Scientist: The target is the spike base protein of the RCAP_Rcc01079 family, from the Rhizobium/Agrobacterium group, possibly just one domain of it: MAPRNQFPSRGSLDSATDAFSIAPNDGADLADVPRAIWVGTGGNVALAMASGNVTLMNVPDGTMLPVRPSRVRATGTTASNMVGLL

The starting design is a 91-residue minibinder: SNEEMSKMDKTLTKVGKEVLKQIKDPKQKKDFKKLVKILKVYISNYKGSDDPGAKRLLLDLIEFNRGQREDLLEEVFDEETAKEIVDRIFN

Predicted complex (target, then binder):
């Protein structure tokens, strides 16, 4: 019986079906909650999560963050060219 | 814990250098460096946070990075070797 190698590497990163540009905004939630955020130009990313606010510091250029925030806050965010993946 | 993260960071530096020397393909080498870089960022963010919710998120991100690293190393070496390398870093 072959070993099962199905879990994290196959099912968790399906191709995105849609994408939208993220403009950090203190006053509004994202129109949709993404499955991941691509960070084109690195820096700090201030996220509003269900559990509270989290700022990820010093995120590198071209990073795929597997996060599902309700909002990307302008205060605290220095990264840019971000895209939400659905 | 912060102590476990500090140990992981030291092991990542040491083992990462050894593994990087063994990767021949320039693209695979670049991809591995990137995964190491982001893992160090997650570790730093974990240690710098006092919020349990933030720490939980960062543990999830670290686990996601582990999966990506296992996949890359399986392409470079083989499944058994890749598992051993990852286990050295995360255990």
């Amino acid at each position: 019986m072959a070993p099962r190698n199905q879990f994290p590497s196959r099912g968790s990163l399906d191709s995105a079906t849609d994408a939208f540009s993220i403009a950090p905004n203190d006053g509004a939630d994202l129109a949709d909650v993404p499955r991941a955020i691509w960070v084109g130009t690195g820096g700090n990313v201030a996220l509003a999560m269900a559990s509270g606010n989290v700022t990820l510091m010093n995120v590198p250029d071209g990073t795929m963050l597997p996060v599902r925030p309700s909002r990307v806050r302008a205060t605290g965010t220095t990264a840019s060219n971000m895209v939400g993946l659905l | 814990s912060n102590e476990e993260m500090s140990k992981m960071d030291k092991t990542l530096t040491k083992v990462g250098k050894e593994v990087l020397k063994q990767i021949k393909d320039p693209k695979q080498k670049k991809d591995f460096k990137k995964l190491v870089k982001i893992l160090k960022v997650y570790i730093s963010n974990y240690k710098g946070s006092d919020d349990p919710g933030a720490k939980r998120l960062l543990l999830d991100l670290i686990e996601f990075n582990r999966g990506q690293r296992e996949d890359l190393l399986e392409e470079v070496f083989d499944e058994e070797t890749a598992k051993e390398i990852v286990d050295r870093i995360f255990n």

Where do they meet?

Colleague: Mainly along the target's strands and loops from Met49 to Pro66. The binder's second helix lies against target Pro60 and Thr63 and hydrogen-bonds to exposed backbone, while its third helix covers target Met49, Val54, Leu56 and Pro66. All structures and binding effects here are computed, not measured.

Scientist: What does the first round's mutation, L58K, do?

Colleague: It is predicted to destabilize the complex severely. Binder Leu58, in the third helix, only grazes target Leu56, yet with lysine no reliable binding arrangement emerges. A charge is probably costly beside this hydrophobic patch.

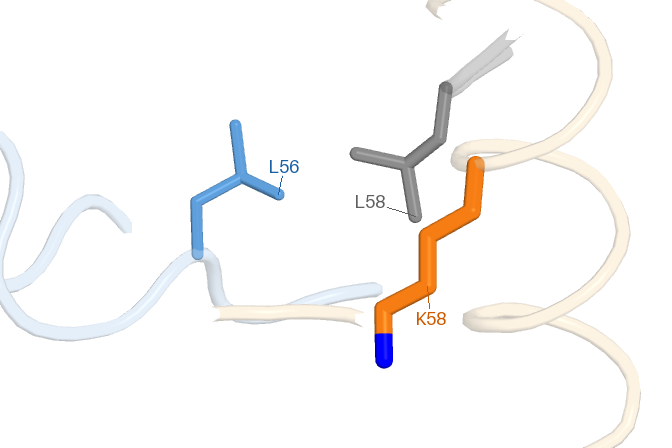
L58K beside target Leu56, with the old side chain gray, the new one orange and target residues blue. Throughout, dashed lines are the polar contacts of just the one model drawn; some don't hold up in repeat predictions, and the text doesn't count them.

Scientist: And L61V, a turn along that helix?

Colleague: The predicted effect is strongly negative. Binder Leu61 rests against target Leu56 and Pro66, and the valine variant cannot be placed with confidence. Valine is shorter and less suited to helices, so it may fail to span the two.

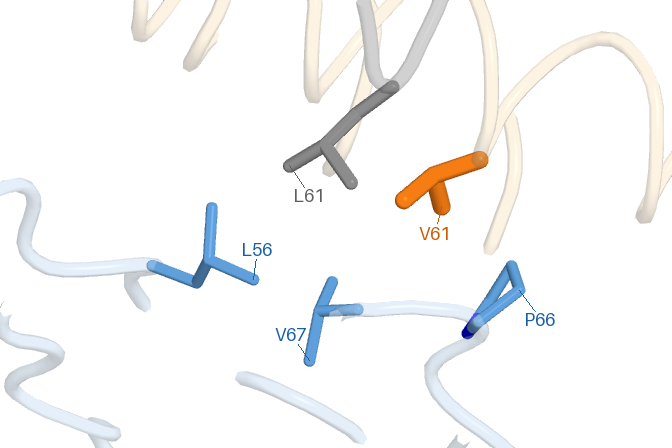
L61V with target Leu56, Pro66 and Val67.

Scientist: What about L20A, in the first helix?

Colleague: That is superior by the score and becomes the working design. Neither leucine nor alanine keeps contact with the target. The binder's placement shifts, but the contacts don't explain the gain.

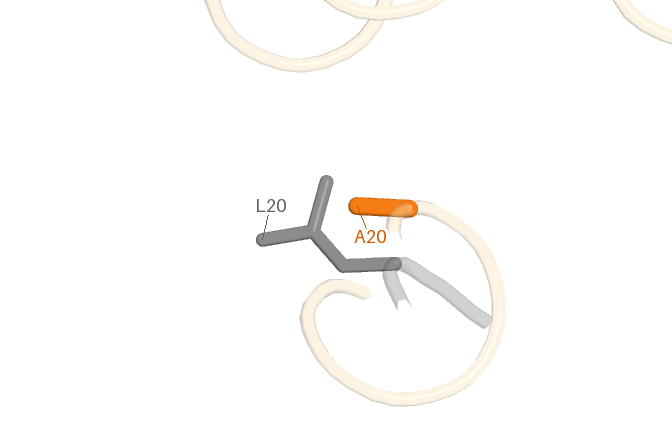
L20A, with no target residue near enough to show.

Scientist: How does L58D compare with that design?

Colleague: It is a far poorer predicted binder. Leucine's light touch on target Leu56 gives way to an uncertain placement. Both charges have now fared badly here, which suggests the position needs a nonpolar side chain.

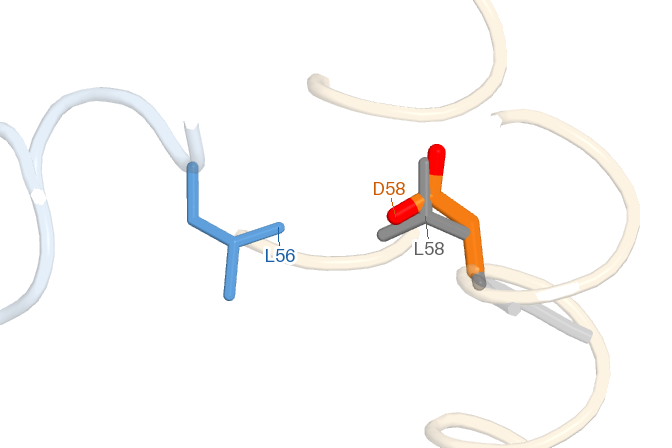
L58D and target Leu56, with the variant overlaid on the earlier pose.

Scientist: And K34L, in the second helix?

Colleague: It is predicted to be damaging. Binder Lys34 hydrogen-bonds to the backbone of target Asp61 and Gly62, whereas leucine has no side-chain donor and merely brushes them and Pro60. Binder Val41 and Tyr42 gain contacts with target Asn58 and Leu65 respectively, apparently without compensating.

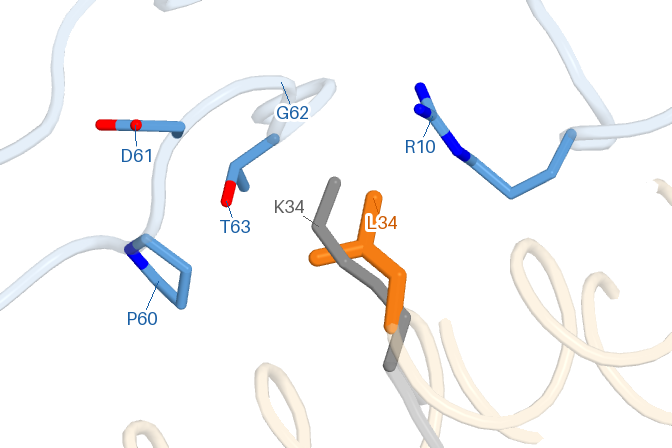
L's position in K34L, with target Pro60, Asp61, Gly62 and Thr63.

Scientist: What happens with Y42M/N45H/A54L?

Colleague: Together they are far inferior by the score. In the working design, Tyr42 skims target Met64, Leu65 and Pro66, Asn45 touches target Leu56 and hydrogen-bonds to the Met57 backbone, and Ala54 meets target Val54. The variant has no dependable placement. Losing the asparagine's bond could matter, but the three effects can't be separated.

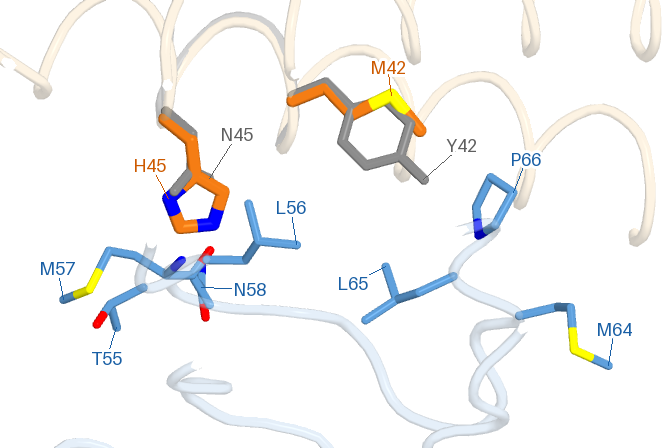
N45H and Y42M overlaid on the earlier pose, near target Leu56, Met57, Met64, Leu65 and Pro66.

Scientist: And A54M alone?

Colleague: It is predicted to be tolerated, with no real change, so the working design keeps alanine. Methionine meets target Val54 just as alanine does, and binder Phe64 picks up target Leu13. There seems to be room for a flexible side chain, but no reward.

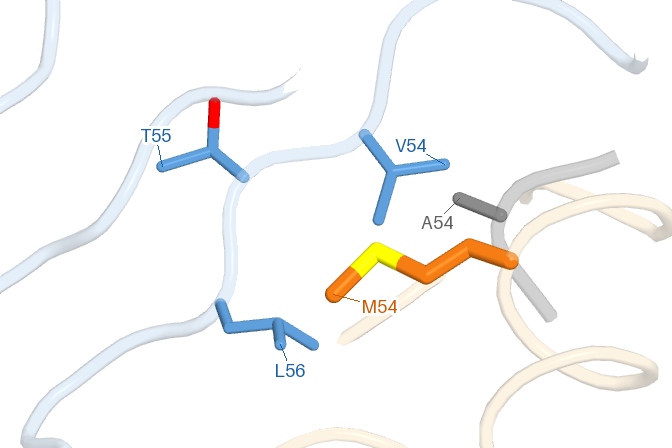
A54M with target Val54, Thr55 and Leu56.

Scientist: How does K34G/I38V/A54Q fare?

Colleague: The predicted effect is negative. Glycine gives up the lysine's backbone bonds. Binder Val38 touches target Pro60 as well as isoleucine's partner, Thr63, and binder Gln54 keeps target Val54 while bonding to the Thr55 backbone. Meanwhile, binder Leu57 loses target Met49 and binder Leu61 loses target Leu56. These losses may outweigh the gains, though no single mutation can be blamed.

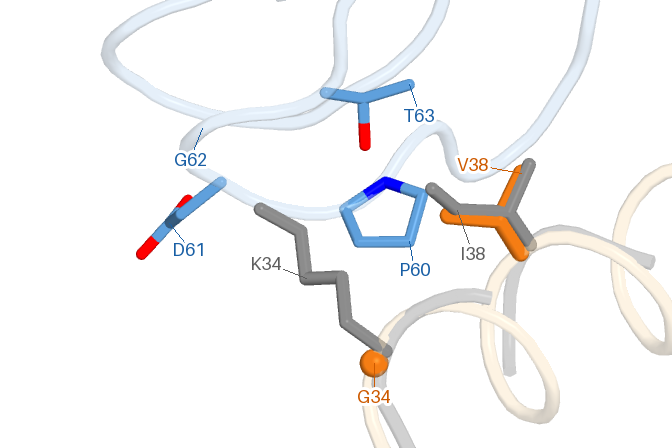
I38V and K34G with target Pro60, Asp61, Gly62 and Thr63.

Scientist: What about N45M, in the second helix?

Colleague: It is predicted to destabilize the complex. Methionine contacts target Leu56 and Val59 but can't reproduce asparagine's bond to the Met57 backbone. The binder moves, and its Leu57 gains target Leu56 and Val67. However, its Lys34, Lys37 and Ala54 let go of target Gly62, Pro60 and Val54 respectively. The asparagine may therefore hold the helix in register.

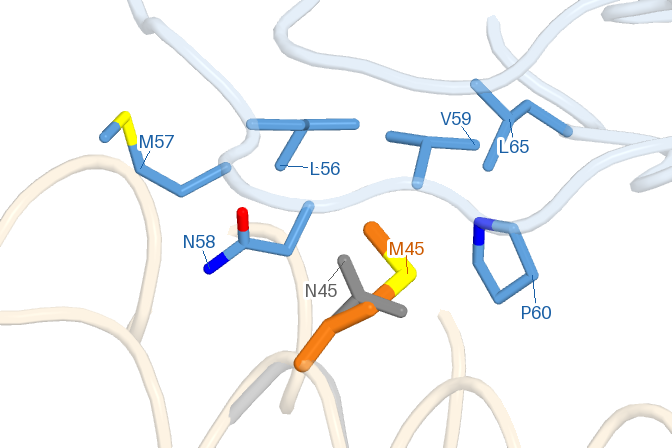
N45M near target Leu56, Met57 and Val59, with the old binder overlaid on the new pose.

Scientist: And R69I, in the third helix?

Colleague: This is a better predicted binder, and it joins L20A in the working design. Neither side chain steadily touches the target. Elsewhere, binder Tyr42 settles against target Leu65 and binder Asp71 forms a salt bridge with target Arg10, so the benefit may be indirect.

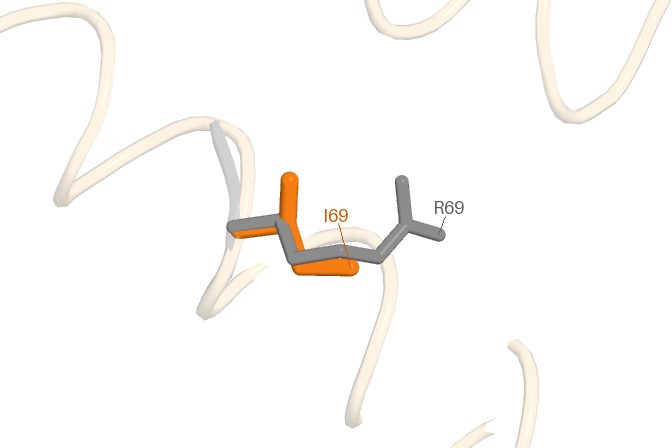
R69I, with the old binder overlaid on the new pose and no target residue close enough to draw.

Scientist: What does K37F do?

Colleague: It is predicted to be highly damaging. Binder Lys37, in the second helix, lies against target Pro60, and with phenylalanine the complex can't be modelled confidently. Aromatic rings often pair well with proline, but this spot may need a slimmer, more flexible chain.

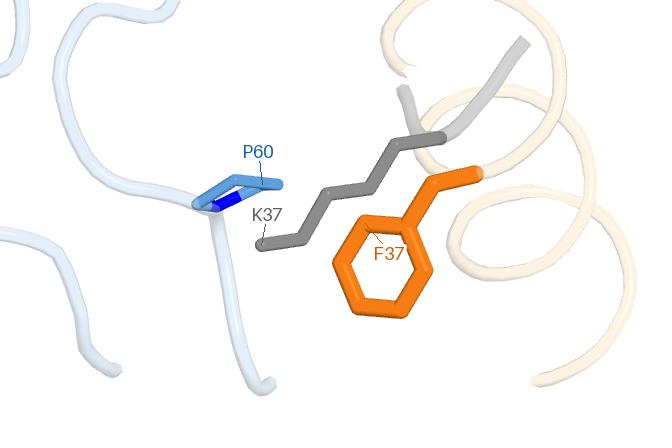
K37F beside target Pro60.

Scientist: And L58I?

Colleague: The predicted effect is neutral, so leucine stays. Leucine now sits against target Leu56, and isoleucine touches it more lightly. The salt bridge from binder Asp71 to target Arg10 disappears at no evident cost. This swap fits the idea that position 58 should stay hydrophobic.

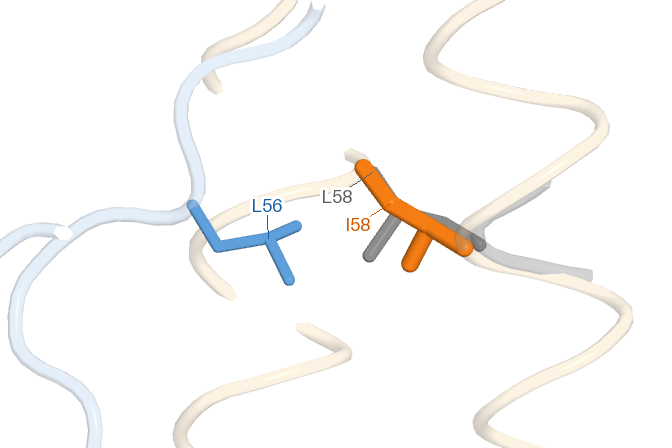
L58I beside target Leu56.

Scientist: What about the combination Y42H/L58I/E70Q?

Colleague: It is predicted to stabilize the complex, and all three enter the working design. The binder repositions, with its His42 touching target Leu65 less than tyrosine does and its Ile58 lying against target Leu56. Binder position 70 has no lasting contact before or after. L58I alone is neutral, so the other mutations or the combination presumably matter, but the contacts don't show how.

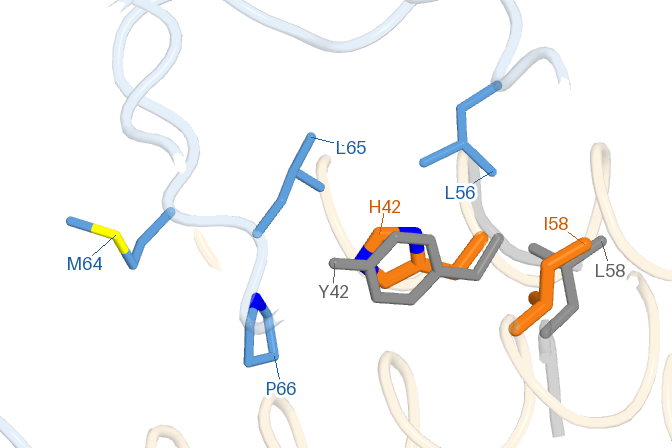
Y42H and L58I with target Leu56, Met64, Leu65 and Pro66.

Scientist: How about L72E, in the third helix?

Colleague: It is about level by the score and isn't kept. The placement shifts, but neither side chain holds on to the target. That may be why a charge is tolerated here, unlike at position 58.

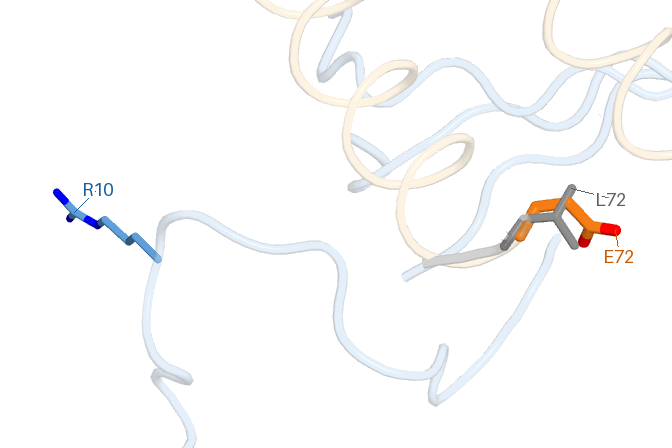
L72E with target Arg10.

Scientist: And E4R, near the start of the first helix?

Colleague: It is predicted to be advantageous and is carried forward. The charge reverses and the binder adjusts its position, yet neither residue makes a persistent target contact. The cause of the gain is unclear.

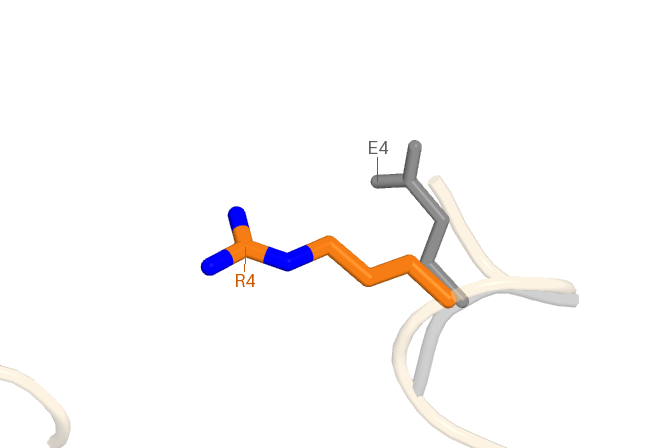
E4R, with no target residue within drawing range.

Scientist: What does K34H do?

Colleague: The predicted effect is positive, so the working design takes it. By this round, binder Lys34 only brushes target Asp61 and Gly62, and histidine restores hydrogen bonds to their backbone. Taken with the leucine result, this suggests the position rewards a well-placed donor.

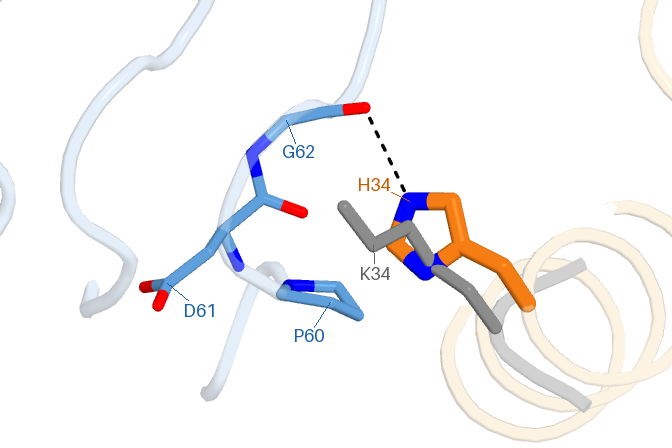
K34H with target Pro60, Asp61 and Gly62.

Scientist: Which design is best overall?

Colleague: The one carrying E4R/L20A/K34H/Y42H/L58I/R69I/E70Q. It is a far better predicted binder than the start, with a confidently modelled interface: SNERMSKMDKTLTKVGKEVAKQIKDPKQKKDFKHLVKILKVHISNYKGSDDPGAKRLILDLIEFNRGQIQDLLEEVFDEETAKEIVDRIFN

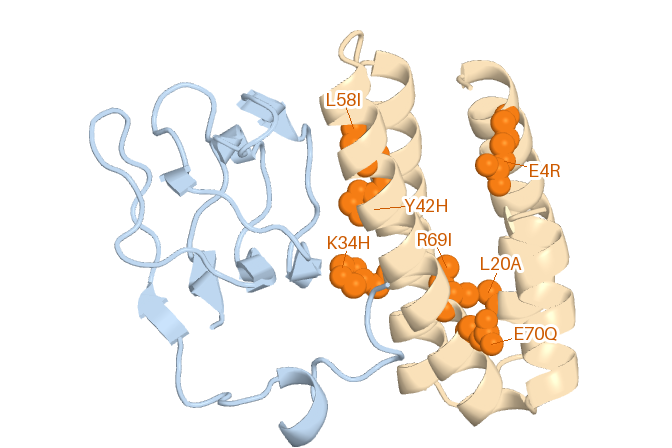
The final complex, with the target pale blue, the binder pale orange and side chains that differ from the start as orange spheres.

Scientist: So what does this target want from a binder?

Colleague: The predictions favor hydrophobic coverage with hydrogen bonds to exposed backbone. On the binder's second helix, that means histidine at 34 for target Asp61 and Gly62, and asparagine at 45 for target Met57. Between them, binder Lys37, Ile38 and Val41 gather around target Pro60, with Ile38 also reaching Thr63.

On the third helix, they favor leucine or isoleucine at 58 against target Leu56, and leucine at 61 spanning target Leu56 and Pro66. Alanine suffices at 54 against target Val54. Binder Leu57 covers target Met49, Val54 and Val67, and binder Phe64 covers target Met64 and Pro66, though neither position is varied. Changes away from the interface can also help, for less clear reasons.

The predictions argue against a charge at binder position 58, shortening 61 to valine, phenylalanine at 37, and trading the hydrogen-bond donors at 34 or 45 for hydrophobic side chains.